User: A binder for this site on a GAF domain-containing protein from Alphaproteobacteria faces a strand and neighbouring helices where greasy and charged side chains lie together. What chemistry suits such a mixed surface?

Target: MTSPANRALDLAPLLRAQAQLNQPHTLFRAVEQTCRARFGFRFLTVLRNLPGTGNVMRMHSSEPDYPTGALKPMGLTEWGKVVLDGGKCWLGNSADDVRWAFPDAELILSKGCEACACAPVLWAGRCVGVLSLNDARDAYSRDDMADMSLIAQTLAPALI

Starting minibinder: MTKKEEAIYKILPSKEIREAYKELVNDPKWRGRVDVVQTEDGSVLLYMKVPHGYYIIVYPPKLN

Folding the sequences together gives this model.
């Protein structure tokens, strides 16, 4: 496989993963593998947006001490208004940005993660979830968001 | 819009993207804080610099 920097994003493995058994875990692992290879991360999550509740649920985490299933009232935050309600990506590149975005920022920061890139998963014009990658300060660029957003869209069947 | 913003507006690839850009640059919340990039695959990204990072709207290439 050639360097990711020199070729277009290939979504076919993710689409094939959607067809396999053991969903949504099979798709989440494929997205995690694709994101690790293309961008790298210390910590990756997938959130489901729960319409009408003001909450998100963490559906996947690459780290076991950041567990799945918890409901978080992220819809009432400024981050939530932009990402969840507005369907926009967000990129934070400092510890202060991470603390602003997430109530549980200190766990994220304890893993050395001072950058976070969030790509909403959109279905019929609504945000149904969020793909988030976390790494050291300055690990992600604004240009990464195009590919991250495309990868995030492959999650829609698991989050609708 | 400024002269630079009008030049950017004219080169954006679709009416949808042009109107989204115009709305952002004229919004007092975002005025002076909006940037745009077109990637190699033809995606357009509208960036808004905020105190806590960037908000980004991604427009993938249109299918014909």
């Amino acid at each position: 496989m050639t360097s990711p920097a020199n070729r277009a994003l290939d979504l076919a493995p993710l689409l094939r993963a959607q067809a396999q058994l053991n969903q949504p875990h099979t798709l989440f692992r494929a997205v995690e593998q694709t994101c690790r290879a293309r961008f790298g991360f210390r910590f990756l999550t997938v959130l489901r947006n729960l319409p009408g509740t003001g909450n998100v649920m963490r559906m996947h985490s690459s780290e076991p001490d950041y567990p799945t299933g918890a409901l978080k009232p992220m819809g009432l935050t400024e981050w939530g208004k932009v990402v969840l309600d507005g369907g926009k990506c967000w990129l934070g590149n400092s510890a202060d940005d991470v603390r602003w975005a997430f109530p549980d920022a200190e766990l994220i920061l304890s893993k050395g993660c001072e950058a976070c890139a969030c790509a909403p998963v959109l279905w019929a014009g609504r945000c149904v979830g969020v793909l988030s990658l976390n790494d050291a300060r300055d690990a992600y660029s604004r240009d990464d968001m195009a590919d991250m957003s495309l990868i995030a869209q492959t999650l829609a069947p698991a989050l609708i | 819009m400024t002269k630079k913003e009008e030049a950017i507006y004219k080169i954006l690839p679709s009416k949808e993207i042009r109107e989204a850009y115009k709305e952002l640059v004229n919004d007092p919340k975002w005025r002076g804080r909006v940037d745009v990039v077109q990637t190699e695959d033809g995606s357009v990204l509208l960036y808004m610099k905020v105190p806590h990072g960037y908000y980004i709207i991604v427009y993938p290439p249109k299918l014909n």

Model: All structures and outcomes here are model predictions rather than experimental results. The binder's third strand pairs with a target strand, with backbone hydrogen bonds from binder Tyr54 and Ile56 to target Leu91 and Cys89. Its sheet also covers the target helix carrying Arg142 and Ala146.

User: How does the binder fare with p.Tyr47Gln and p.Gly53Met?

Model: It is predicted to bind far worse. Tyr47, on the second strand, originally rests against target Arg142 and hydrogen-bonds to Asp143, while loop residue Gly53 grazes the target around Trp90. The variant has no reliable pose, so the cause is unclear.

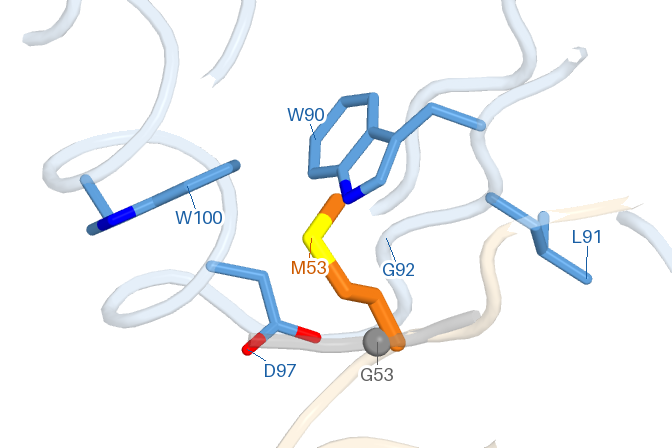
p.Gly53Met overlaid on the earlier pose, with the old residue gray, the new orange, and target residues including Trp90, Leu91 and Asp97 blue. In every panel, a dashed line is a polar contact in that particular model; some don't hold up in repeat predictions, and the text doesn't count them.

User: What about p.Asp35Arg with p.Leu45Lys?

Model: Predicted affinity decreases sharply. In the start, first-strand Asp35 forms a salt bridge with target Arg142, and second-strand Leu45 meets target Ala146. The variant cannot be placed confidently, but added positive charges near that arginine may be repelled.

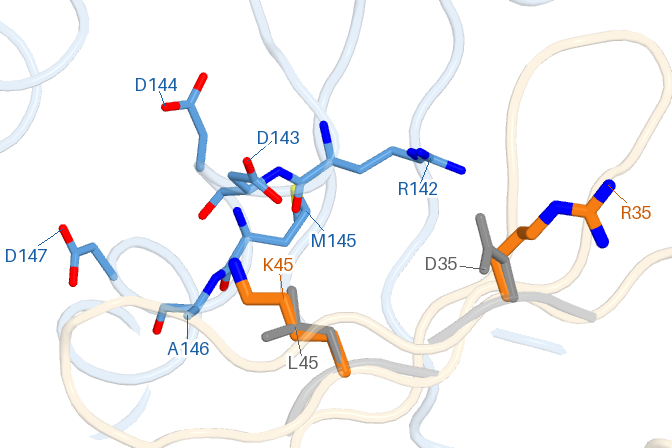
p.Asp35Arg and p.Leu45Lys on the earlier pose, near target Arg142 and Ala146.

User: And p.Tyr47Ile alone?

Model: Predicted binding is greatly improved, making this the current lead. Isoleucine keeps the contact with target Arg142 and gives up the hydrogen bond to Asp143. A compact, branched hydrophobe may suit this strand better than tyrosine does.

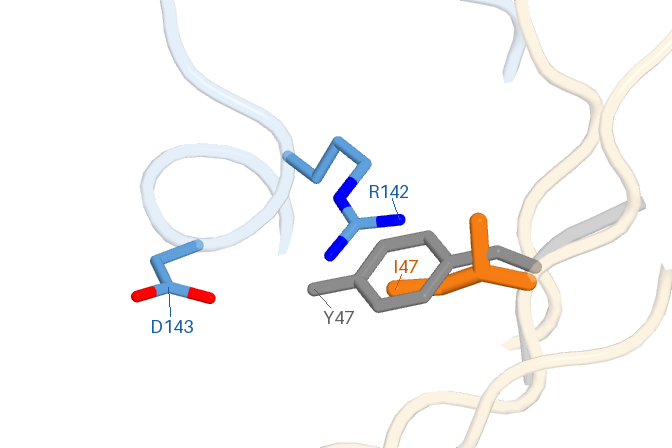
p.Tyr47Ile beside target Arg142 and Asp143.

User: What does p.Val58Tyr do?

Model: Predicted binding is essentially unchanged, so valine stays. Both side chains reach from the third strand to target Ala146 and Ser149. Tyrosine also reaches Leu150, with no evident benefit.

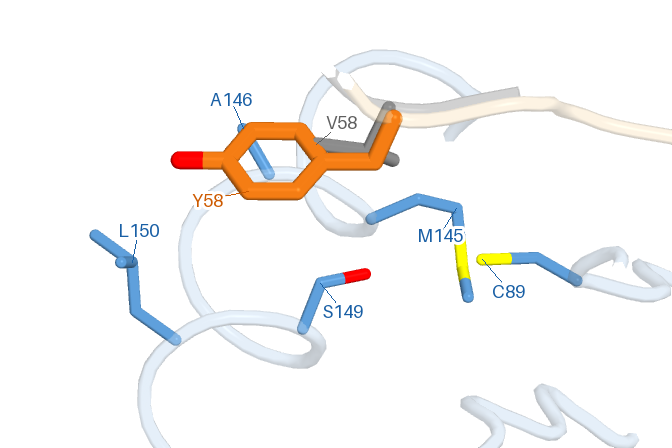
p.Val58Tyr beside target Ala146, Ser149 and Leu150.

User: How about p.His52Leu with p.Tyr54Phe?

Model: The pair is predicted to be very harmful. In the current lead, loop residue His52 makes a backbone hydrogen bond to target Trp90 and leans on Trp100, while Tyr54 lies against target Leu91 and Arg142. Both swaps remove polar groups, but without a dependable pose neither can be blamed.

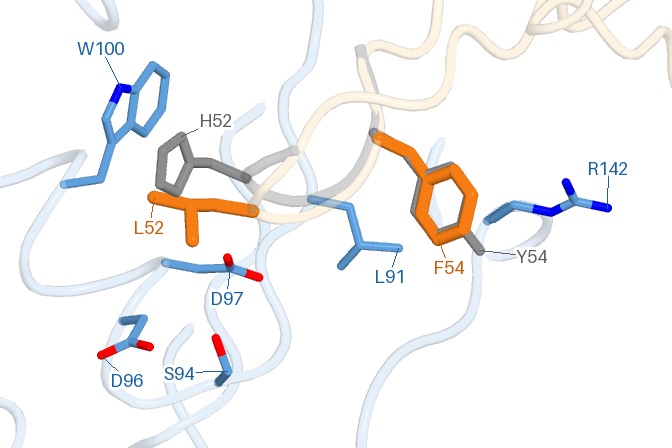
p.His52Leu and p.Tyr54Phe on the earlier pose, near target Leu91, Trp100 and Arg142.

User: And p.Val37Pro with p.Leu45Lys?

Model: Predicted binding is greatly reduced. Binder position 37 loses its light touch on target Arg142 and Asp143, position 45 leaves target Ala146, and binder Asp35 loses its salt bridge. Proline may distort the first strand, and lysine is probably a poor substitute for leucine's greasy surface.

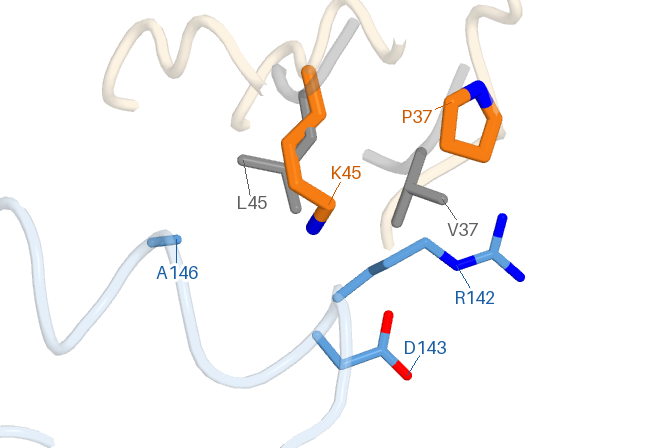
p.Val37Pro and p.Leu45Lys near target Arg142, Asp143 and Ala146.

User: What happens with p.Met48Arg and p.Ile57Leu?

Model: This variant is predicted to bind worse. Both original residues sit against target Lys88. Leu57 keeps that contact, whereas Arg48 finds no stable partner, perhaps because the like charges repel.

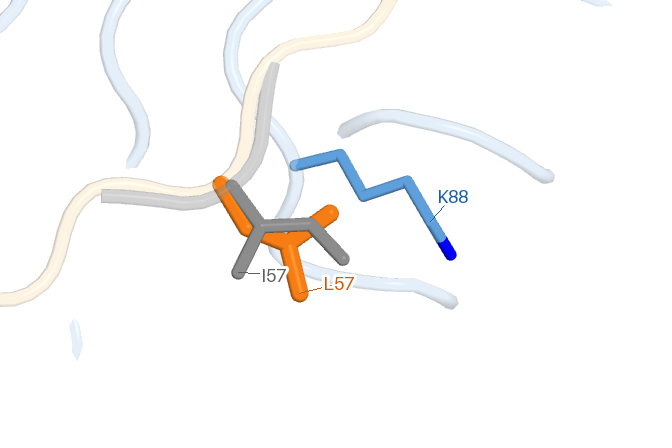
p.Ile57Leu beside target Lys88.

User: What about p.His52Phe with p.Tyr55Phe?

Model: These swaps are predicted to be harmless, but they are not carried forward. Phe52 keeps the backbone bond to target Trp90 and the contact with Trp100, and adds Asp97. Phe55, like tyrosine, covers target Val82, Trp90 and Trp100, suggesting that the hydroxyl is dispensable.

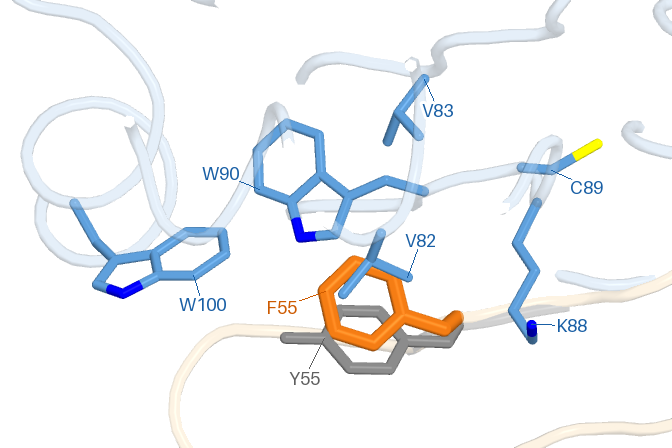
p.Tyr55Phe among target Val82, Trp90 and Trp100.

User: And p.Leu45Tyr with p.Gly53Asn?

Model: Predicted affinity decreases steeply, and no trustworthy pose emerges. Tyrosine may crowd target Ala146, where leucine fits, or asparagine may strain the binder loop beside target Trp90.

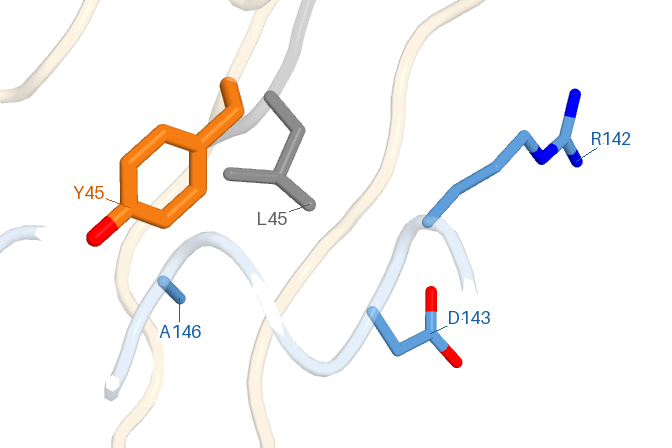
p.Leu45Tyr on the earlier pose, near target Arg142, Asp143 and Ala146.

User: How does p.Val37Ile do with p.Val58Tyr?

Model: Predicted binding is improved, and both swaps enter the current lead. Ile37 settles against target Arg142, which valine only brushes, Tyr58 adds target Leu150, and binder Ile56 gains packing against target Cys89. Since p.Val58Tyr alone makes little difference, Ile37 probably matters, by itself or together with it.

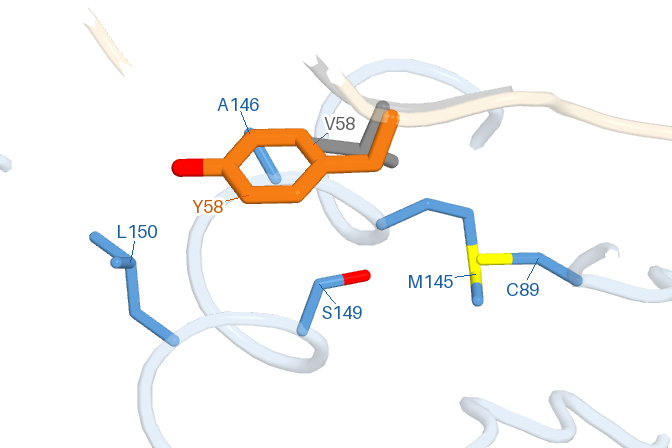
p.Val58Tyr near target Cys89, Ala146, Ser149 and Leu150.

User: What of p.Thr39Ile with p.Gly53Trp?

Model: This variant is predicted to bind much worse. First-strand Thr39 only skims target Ala146, as Gly53 does target Leu91 and Asp97, and the new contacts are uncertain. Every replacement of Gly53 accompanies a large loss, suggesting a tight space or a turn that needs glycine, though none is tested alone.

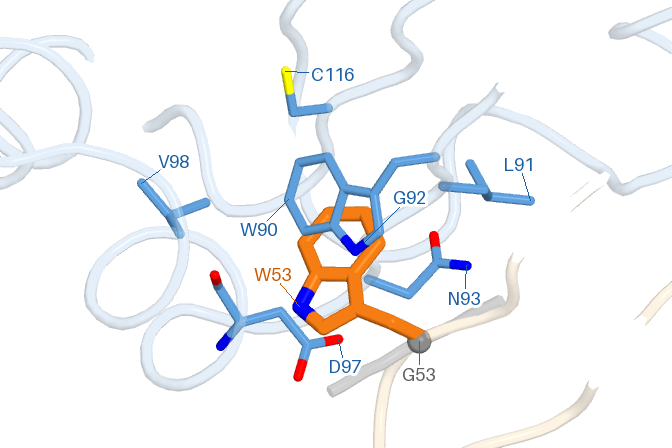
p.Gly53Trp on the earlier pose, near target Trp90, Leu91 and Asp97.

User: And p.Asp35Ala with p.Ile47Lys?

Model: Predicted binding is severely reduced. Both original residues engage target Arg142. No reliable pose confirms it, but removing the salt bridge while putting a positive charge beside the arginine is a plausible cause.

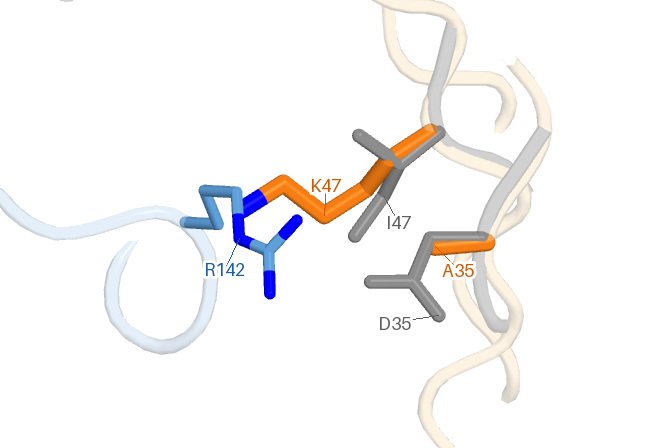
p.Asp35Ala and p.Ile47Lys on the earlier pose, beside target Arg142.

User: What about p.Thr39Phe with p.Tyr55Glu?

Model: Predicted affinity increases, and this becomes the current lead. Phe39 covers target Asp143 and Ala146, where threonine hardly reaches. Glu55 keeps target Val82 and trades contact with Trp90 for a salt bridge to Lys88. Either gain might outweigh binder Ile37's lost contact with target Arg142.

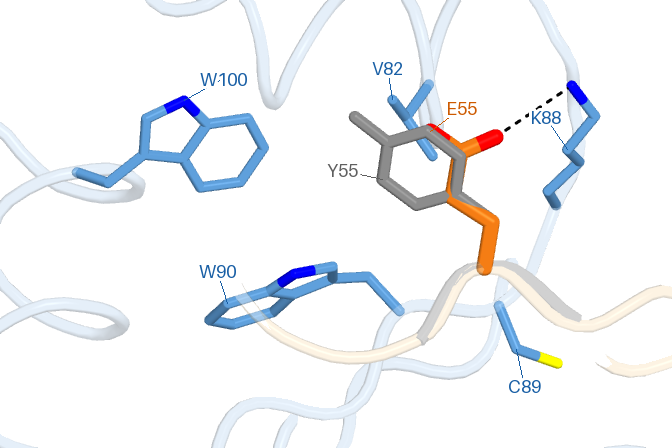
p.Tyr55Glu among target Val82, Lys88 and Trp90.

User: And p.Tyr58Glu?

Model: That swap is predicted to be very harmful. Glutamate keeps target Ser149 but loses Ala146 and Leu150, and binder Leu45 loses target Met145. This largely nonpolar patch probably accommodates a charge poorly.

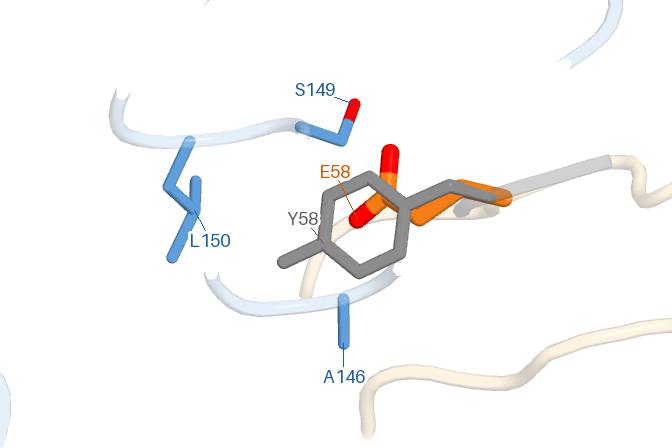
p.Tyr58Glu beside target Ala146, Ser149 and Leu150.

User: How about p.Trp30Tyr with p.Tyr58Phe?

Model: The variant is predicted to bind better and takes over as the current lead. Binder loop position 30 still just grazes target Lys88, and Phe58 keeps tyrosine's partners. Binder Glu55 loses its salt bridge and His52 its contact with target Asp97, so the contacts do not explain the gain.

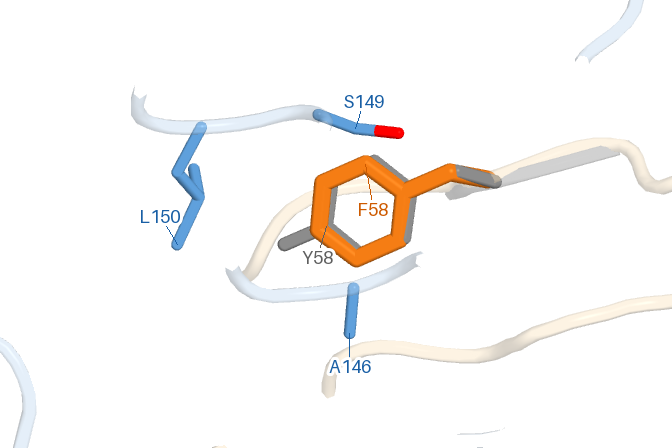
p.Tyr58Phe beside target Ala146, Ser149 and Leu150.

User: What do p.Leu45Phe and p.Tyr54Phe do?

Model: Predicted affinity decreases greatly. Phe45 keeps target Met145 and Ala146 but loses Asp143, Phe54 retains tyrosine's contacts, and binder Ile56 loses its packing against target Cys89. Extra bulk at 45 or the missing hydroxyl at 54 could be responsible.

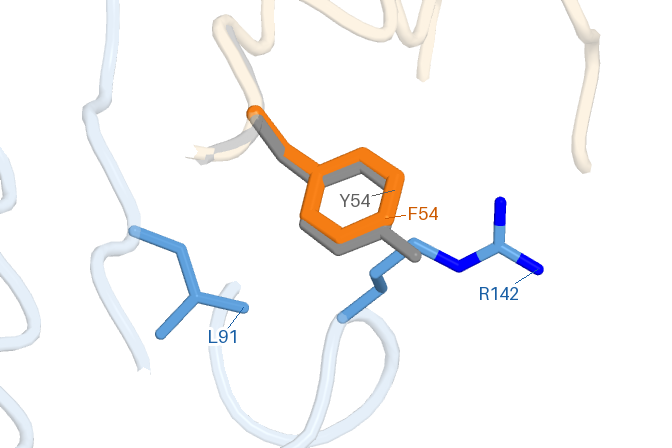
p.Tyr54Phe beside target Leu91 and Arg142.

User: And p.Ile37Thr with p.Phe58Tyr?

Model: Predicted binding is about the same, so the current lead stands. Thr37 touches target Asp143, as isoleucine now does, and adds a hydrogen bond to it. Tyr58 meets the same target residues as phenylalanine. The new bond may merely repay the cost of shedding water.

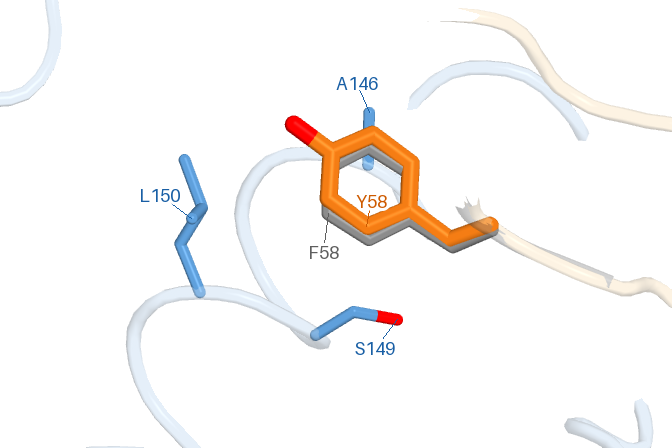
p.Phe58Tyr beside target Ala146, Ser149 and Leu150.

User: Which design ranks highest, and what does this target want?

Model: The best carries p.Trp30Tyr, p.Val37Ile, p.Thr39Phe, p.Tyr47Ile, p.Tyr55Glu and p.Val58Phe. It is predicted to bind far better than the start, with a confidently modelled interface.

Its sequence: MTKKEEAIYKILPSKEIREAYKELVNDPKYRGRVDVIQFEDGSVLLIMKVPHGYEIIFYPPKLN

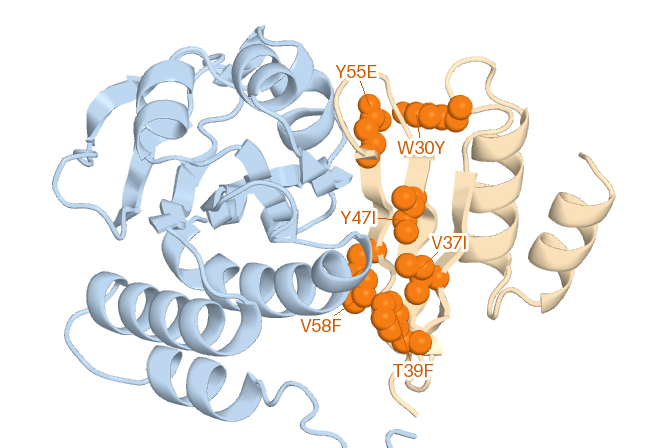
The whole final complex, with the target pale blue, the binder pale orange, and side chains that differ from the start as orange spheres.

The predictions favor strand pairing through binder Tyr54 and Ile56, backed by hydrophobic side chains against the target helix: Ile37, Phe39, Leu45, a compact Ile47 and an uncharged residue such as phenylalanine or tyrosine at 58. They also favor keeping Asp35 opposite target Arg142, and Met48 and Ile57 against target Lys88. Binder position 52 appears to accept histidine or phenylalanine, and 55 a ring or glutamate.

The clearest thing to avoid in the binder is glutamate at 58. Paired swaps also argue, less decisively, against positive charges at 35, 45, 47 or 48, proline at 37, rings at 45, replacing Gly53 and removing the hydroxyl of Tyr54.